Side-chain replacements in a nanobody against an E. coli pilin chaperone

The target is a putative periplasmic pilin chaperone from Escherichia coli, or possibly one domain of it.

Target sequence: MLHHHYWYLKQDKNTKIRINRVGGQLPIDRESLFILNIAALPAQEQNSQLKNENQLQVAVRNRMKIFYRPETLSGNPLDAYQQLRWSRNNEAVTVFNPTPWYVTLYNLSIDGKSINGGMVAPFSHRQQDWCQRQGYCEINWQTLDLYNNALPVWSVKLNVLQNNAMGAVAIHG

Starting nanobody: QVQLQESGGGLVQPGGSLRLSCAASGSISSLDYMGWYRQPPGKQREWVATILSSGITFYADSVKGRFAISRDNAKNTVYLQMNDLKPEDTAVYYCNAYWGTITSWGQGTQVTVSS

Folding the sequences together gives this model.
């Protein structure tokens, strides 16, 4: 359950937000993902409610991903996007993440058409009707490092009935 | 709420075969997948094979062509047939299962491949 906390920010001031986990144990064999939503509401004049018909209120929302990474995990999470496995049955594409890390599918494209890739959770799969043509379906993706830099493009080509395909780095000349 | 019990591990000579079993109990009708991971001595746990409820299978390159994962939905059991075993296949093998947002792990079964 999320609680709403409100505070006033003055110009050139910083504030600290304490995040406490209030229940449950987290898995020690994989990353966990949490979403923190912070809404910044504009300050209003004391008499603005008397004139509220003439004012547009805009809330600024920040949505931050928080990853909990147990110390028992080892290896490089940035290599995980290379380890994805792919299957296709007609239009349906299944991507499996065999790693303990979340993998962001950044700049995902299907036969050159960009789509929103989202993420593949640890030890999890997603299935989407991504391949709409009868021949080979080409899938390209990247992921992001901690500084939002895109890592090299990886690519896979899937036959209409394809099992257990692994991508390879795409090299542009 | 899903409990997993591995069996079938043991000592085998190189080139031999073993069949691992993982029986799932509890509310498993909505399982998304079951699979196998292994942890070799002194190394990180590594993925071996996965079978989805649809029957789609995935394999690590190191075991492709030698290992076969299968699933008996009536018995709620996944199997790993391991053929042409090599010393580098020596590890504790863990079964896992995923349903919804929950992953369950078994306790592991030791496989040792040595002369």

The site spans target strands bearing Arg85, Trp86, Ser87, Thr94, Phe96, Phe123, Ser124 and His125, and loops bearing Asp29, Arg30, Ser74, Pro98 and Asn164. All structures and binding outcomes here come from computer prediction, not experiment. Numbering is sequential along each chain and follows no antibody scheme. Every replacement is in the binder, and each mutant is compared with the template, the best design so far.

Q: Binder Phe58, in CDR2, lies against target Arg85, Trp86, Ser87, Thr94, Phe96 and Asn164, while the backbone of binder Tyr59 hydrogen-bonds to Arg85 and Asn164. Does F58N+Y59R weaken or strengthen the predicted grip?

A: It weakens it greatly, and no reliable complex emerges. Asparagine probably cannot cover the ring's broad footprint, and the new arginine may repel target Arg85.

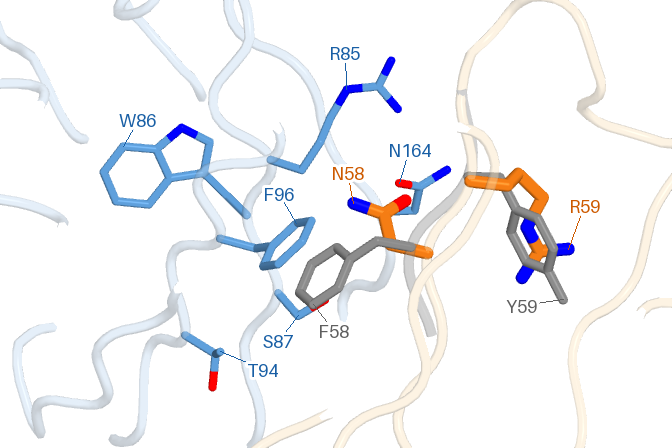
F58N+Y59R, laid onto the template's pose near target Arg85, Phe96 and Asn164, with old side chains gray, new ones orange and target residues blue. Each close-up shows one of several predicted models, with close polar atoms joined by dashes; the text counts only contacts that most of the models share.

Q: Binder Thr50 (CDR2) and Phe58 both touch target Phe96, and binder Thr103 (CDR3) hydrogen-bonds to target Arg30. Does T50S+F58A+T103S leave predicted binding unchanged?

A: No, it falls sharply, and the binder's placement is uncertain. Each replacement removes carbon, plausibly leaving gaps, especially around target Phe96.

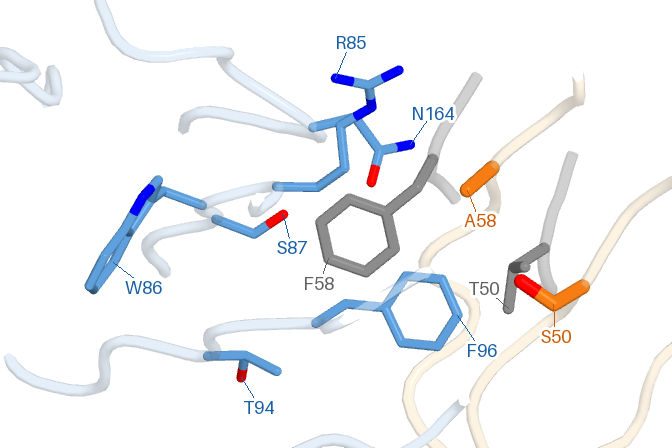
F58A and T50S near target Arg85, Trp86 and Phe96.

Q: Binder Ile56 grazes target Ser87 and Thr94, beside the patch under binder Phe58. Does I56L+F58Y raise, lower or preserve predicted binding?

A: It lowers it greatly, leaving no dependable pose. Both replacements are conservative, so the fit may be too close for an added hydroxyl or a shifted branch.

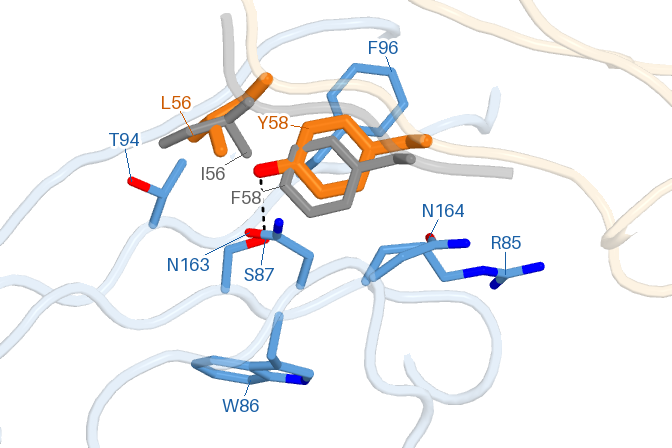
I56L+F58Y near target Ser87, Thr94 and Phe96.

Q: Binder Leu52 (CDR2) rests on target His125, binder Thr101 (CDR3) makes no lasting contact, and binder Thr103 bonds to target Arg30. Will L52T+T101Q+T103W engage the target more strongly in the model?

A: No, far less strongly, with no settled placement. Threonine may give the histidine too little nonpolar surface, or tryptophan may crowd the arginine.

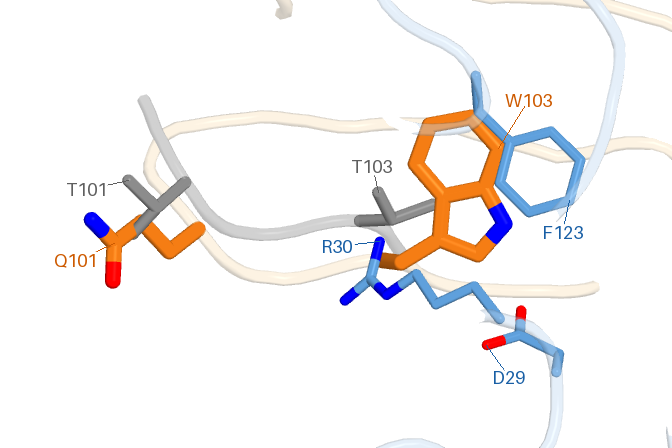
T103W and T101Q near target Asp29, Arg30 and Phe123.

Q: Binder Thr57 (CDR2) brushes target Ser87 and Asn164, and binder Thr103 has its hydrogen bond to target Arg30. Would T57I+T103I be a predicted gain or loss?

A: A large gain, and this mutant becomes the template. Binder Ile103 nestles against target Arg30 and Phe123, while Ile57 only skims target Asn164. Elsewhere, binder Asp32 gains a hydrogen bond to target His125, and binder Asp61 meets target Met166. Isoleucine keeps threonine's branching but swaps its hydroxyl for hydrocarbon, which should suit an aromatic ring and arginine's nonpolar stem. The contacts point to position 103, though neither replacement is tested alone.

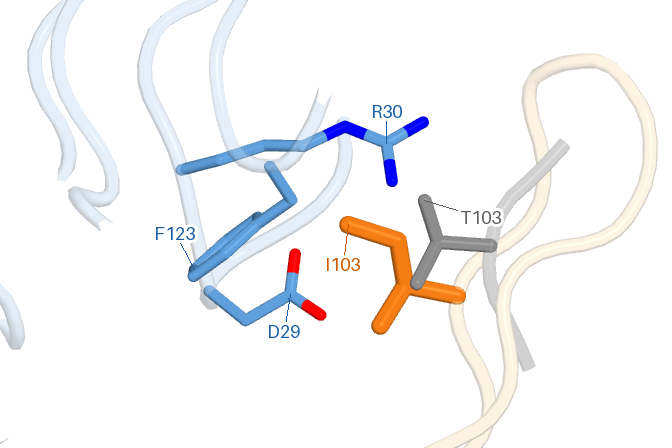
T103I near target Asp29, Arg30 and Phe123.

Q: Binder Ile56 now contacts target Thr94, binder Phe58 covers the strands around target Phe96, and the backbone of binder Thr101 bonds to target Arg30. Is I56Y+F58L+T101N expected to weaken or strengthen the grip?

A: It weakens it severely, and the pose is unresolved. Leucine is hydrophobic but lacks a flat face, so shape may matter at 58. Tyrosine could also be too bulky at 56.

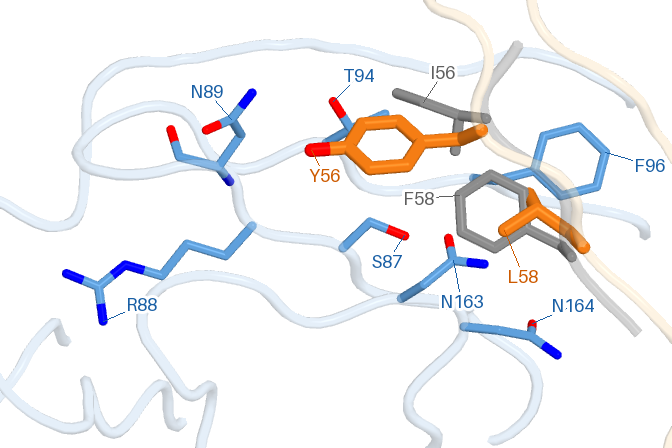
F58L and I56Y near target Ser87, Thr94 and Phe96.

Q: Binder Phe58 spans target Arg85, Trp86 and Phe96, and binder Ile103 meets target Arg30 and Phe123. Does F58H+I103D leave modelled binding unchanged?

A: No, it drops steeply, without a trustworthy complex. Both replacements put polar groups on hydrophobic contacts. Aspartate could pair with target Arg30, but it would also sit near Asp29 and Phe123.

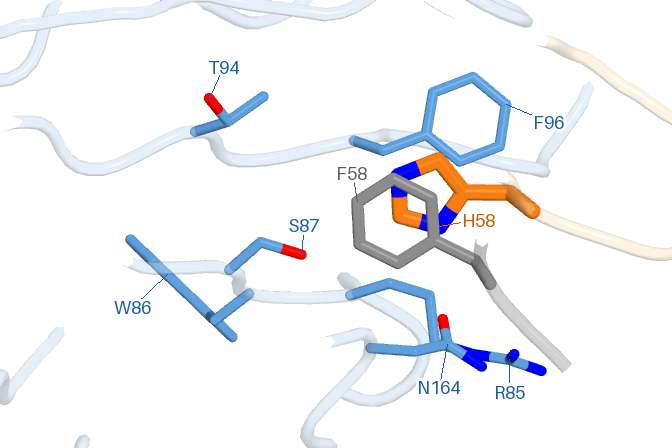
F58H near target Arg85, Trp86 and Phe96.

Q: Binder Leu52 touches target His125, binder Ile57 skims target Asn164, and binder Ile103 contacts target Arg30 and Phe123. Does L52F+I57T+I103T raise, lower or preserve expected binding?

A: It lowers it greatly, and the binder finds no firm position. Restoring both threonines undoes the earlier gain, which could explain the loss without implicating the new phenylalanine.

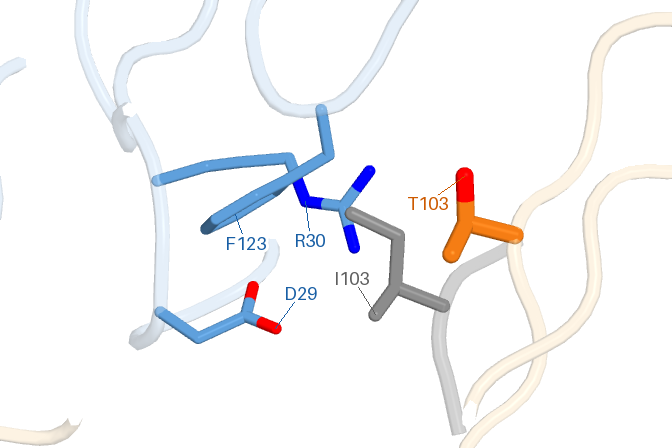
I103T near target Asp29, Arg30 and Phe123.

Q: Binder Asp32 (CDR1) hydrogen-bonds to target His125, which binder Leu52 also touches. Will D32Q+L52S engage the target more strongly in the prediction?

A: No, much less strongly, and the docking is unreliable. Both neighbors of the histidine change together, and small, polar serine probably leaves its ring uncovered.

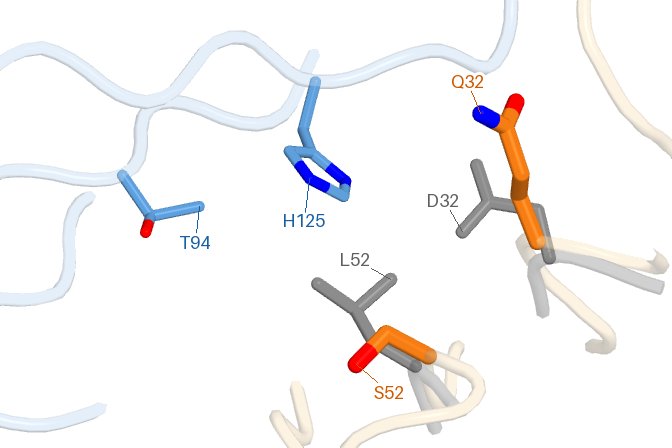
D32Q+L52S near target Thr94 and His125.

Q: Binder Asp32 bonds to target His125. Binder Tyr33 touches target Phe96 and Phe123 and bonds to the latter's backbone, while binder Phe58 covers its usual patch. Would D32K+Y33R+F58P be a modelled gain or loss?

A: A large loss, with no credible pose. Proline removes the ring and may distort the binder's strand, while the new positive charges face a largely aromatic surface.

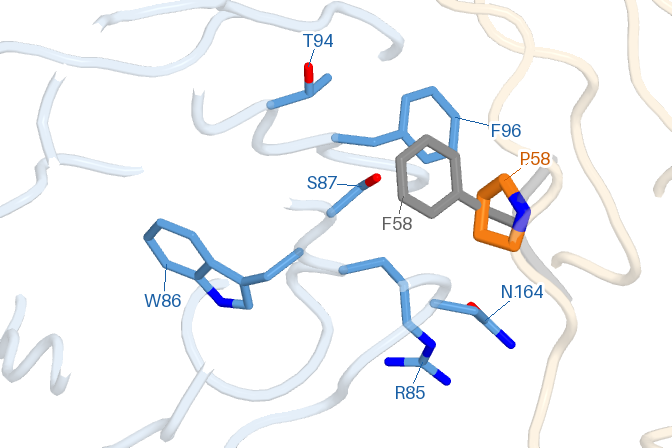
F58P, laid onto the template's pose near target Arg85, Trp86 and Phe96.

Q: Binder Leu52 leans on target His125, and binder Ile102 (CDR3) just reaches target Arg30. Does L52Q+I102E weaken or strengthen the computed grip?

A: It weakens it markedly, leaving the arrangement in doubt. Glutamine may be too polar to stand in for leucine, and any attraction between the glutamate and target Arg30 does not rescue the mutant.

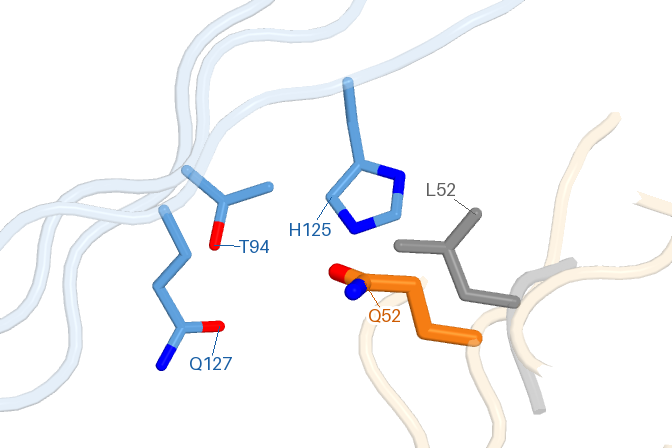
L52Q near target Thr94, His125 and Gln127.

Q: Binder Thr101 bonds through its backbone to target Arg30, which binder Ile102 only grazes. Does T101S+I102T leave predicted binding unchanged?

A: No, it goes up, and this mutant becomes the template. Both new residues touch target Arg30 only lightly, so the contacts do not explain the gain. Smaller, more polar side chains may simply suit this stretch of loop.

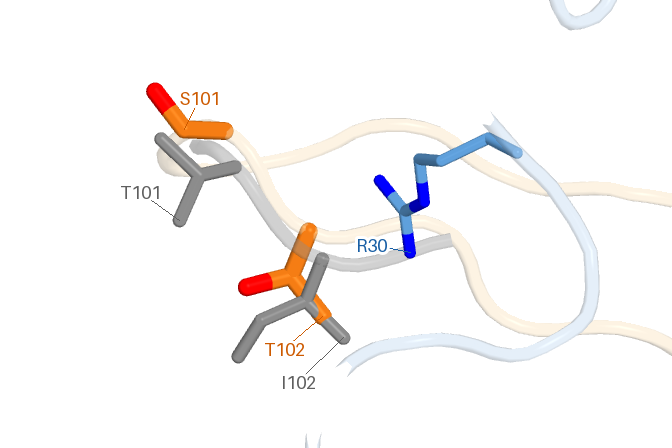
T101S+I102T near target Arg30.

Q: Binder Asp32 and Leu52 flank target His125, and binder Tyr98 (CDR3) brushes target Phe123 and Ser124. Does D32H+L52K+Y98R raise, lower or preserve modelled binding?

A: It lowers it sharply, and no convincing complex forms. The mutant loses an acid and adds positive charge around target His125, where lysine is probably a poor substitute for leucine.

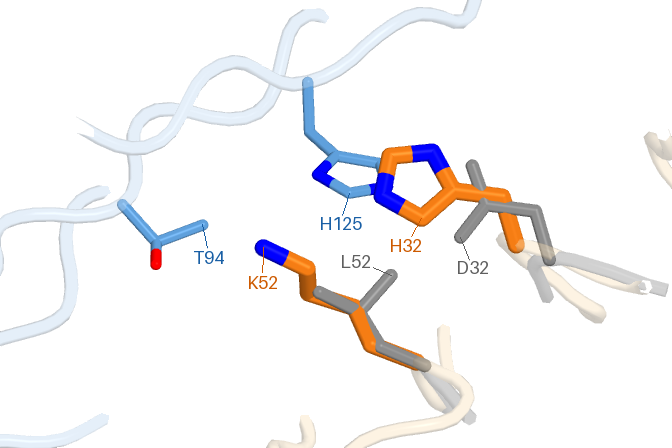
L52K and D32H, laid onto the template's pose near target Thr94 and His125.

Q: Binder Thr50 sits against target Phe96, and binder Tyr98 skims target Phe123 and Ser124. Will T50Y+Y98F engage the target more strongly in the model?

A: No, far less strongly. Binder Tyr50 keeps the contact with target Phe96 and hydrogen-bonds to His125, while binder Phe98 makes no lasting contact. Binder Phe58 gains target Thr94, and binder Asp61 forms a salt bridge to target Arg85. However, binder Asp32 loses target His125 and binder Tyr33 loses target Phe96. The large ring at 50 may displace its neighbors, so a new hydrogen bond need not mean a better fit.

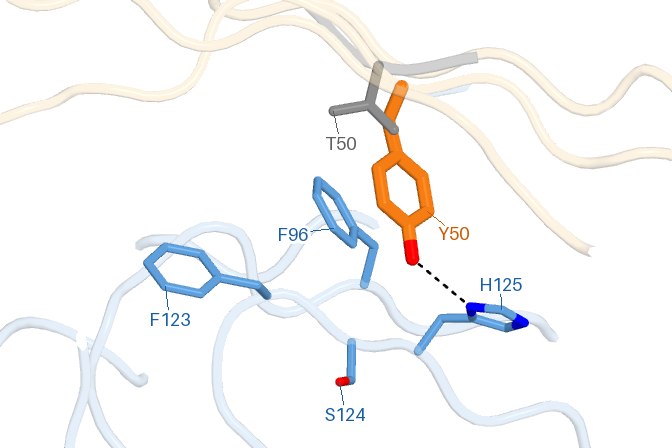
T50Y near target Phe96, Phe123 and His125.

Q: Binder Asp32 bonds to target His125, and binder Thr50 meets target Phe96. Would D32H+T50M be a predicted gain or loss?

A: A large loss, with the placement uncertain. Serine, tyrosine and methionine at 50 all appear in much poorer mutants, suggesting a space sized for threonine, although each has accompanying replacements.

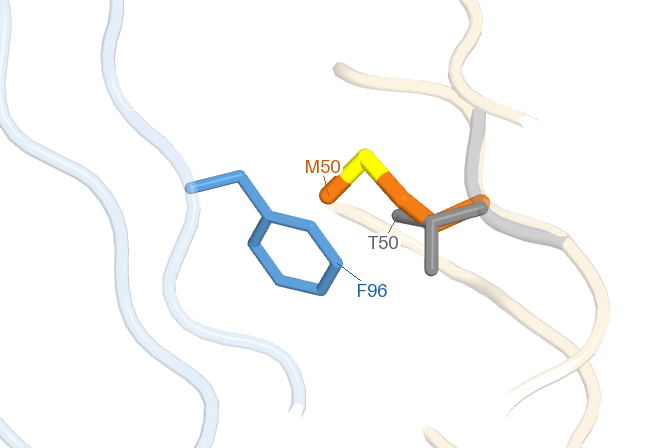
T50M near target Phe96.

Q: Binder Leu52 contacts target His125, while binder Ser54 (CDR2) has no regular partner. Does L52F+S54T weaken or strengthen the predicted grip?

A: Neither, the grip is essentially unchanged, and the template stays. Binder Phe52 reaches both target Phe96 and His125, Thr54 remains free, and binder Asp32 loses its hydrogen bond to the histidine. These changes may offset each other. Position 52 seems to accept a large hydrophobic residue, so the earlier loss with L52F more likely stems from the restored threonines.

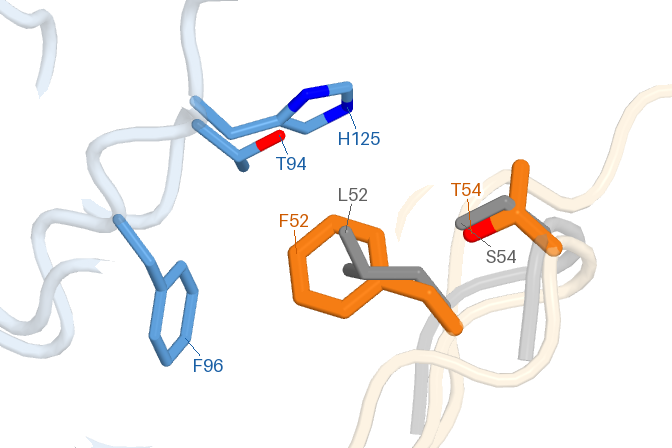
L52F+S54T near target Thr94, Phe96 and His125.

Q: Binder Tyr33 lies against target Phe96, Phe123 and His125 and bonds to the Phe123 backbone. Binder Tyr98 grazes target Phe123 and Ser124, and binder Trp99 has no stable contact. Does Y33S+Y98G+W99K leave computed binding unchanged?

A: No, it goes up, and this mutant becomes the template. Binder Ser33 only brushes target Phe123, while Gly98 and Lys99 make no lasting contact. Binder Asp61 gains the salt bridge to target Arg85, but binder Asp32 loses target His125. The contacts do not readily explain the gain, though shedding bulky rings may let the binder settle more comfortably.

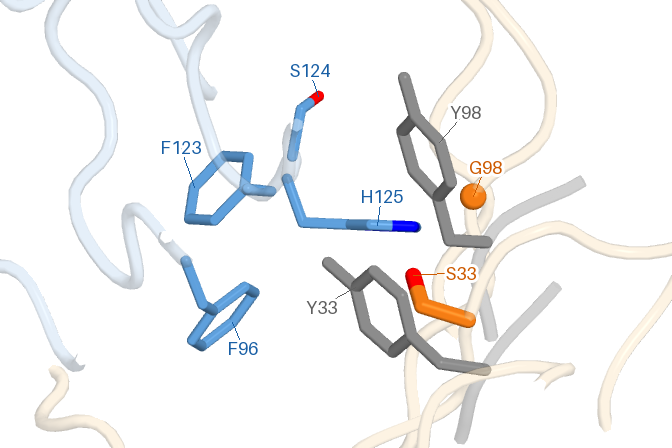
Y33S and Y98G near target Phe96, Phe123 and His125.

This last template is the best design overall, with a confidently modelled interface and far better predicted binding than the start. It carries Y33S+T57I+Y98G+W99K+T101S+I102T+T103I.

Final nanobody: QVQLQESGGGLVQPGGSLRLSCAASGSISSLDSMGWYRQPPGKQREWVATILSSGIIFYADSVKGRFAISRDNAKNTVYLQMNDLKPEDTAVYYCNAGKGSTISWGQGTQVTVSS

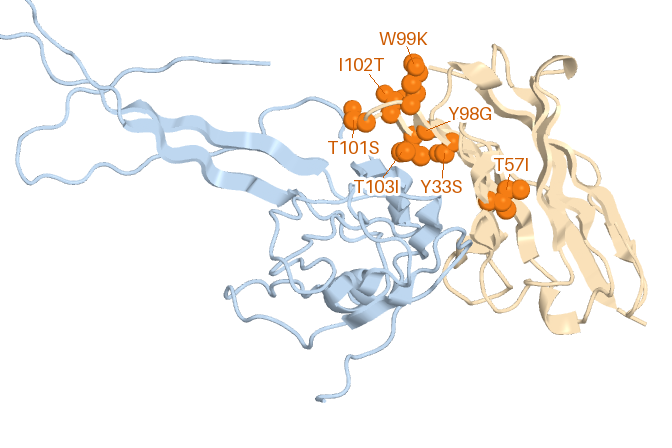
The whole final complex, with the target pale blue, the binder pale orange and the side chains that differ from the start as orange spheres.

The predictions favor a largely hydrophobic center: binder Phe58 across target Arg85, Trp86, Ser87 and Phe96, a compact Thr50 against target Phe96, leucine or phenylalanine at 52 against target His125, and Ile56 beside target Thr94. They also favor Ile103 against target Arg30 and Phe123, introduced together with Ile57.

Binder framework residues, never replaced here, complete the modelled interface. Tyr37 meets target Pro98 and Phe123, Trp47 covers target Arg85, Phe96 and Pro98, and Trp105 touches target Phe123 and bonds to Asp29. Around the edge, binder Asp61 pairs with target Arg85, binder Gln44 bonds to target Ser74, the backbone of binder Tyr59 bonds to target Arg85 and Asn164, and that of binder Ser101 bonds to target Arg30.

The predictions favor small residues at binder 33 and 98 in combination with Lys99, and they do not require the bond from binder Asp32 to target His125. They disfavor replacing Phe58, resizing Thr50, putting polar or charged groups at 52 or 103, and adding positive charge at 32. Because every mutant combines replacements, each single-position preference remains an inference.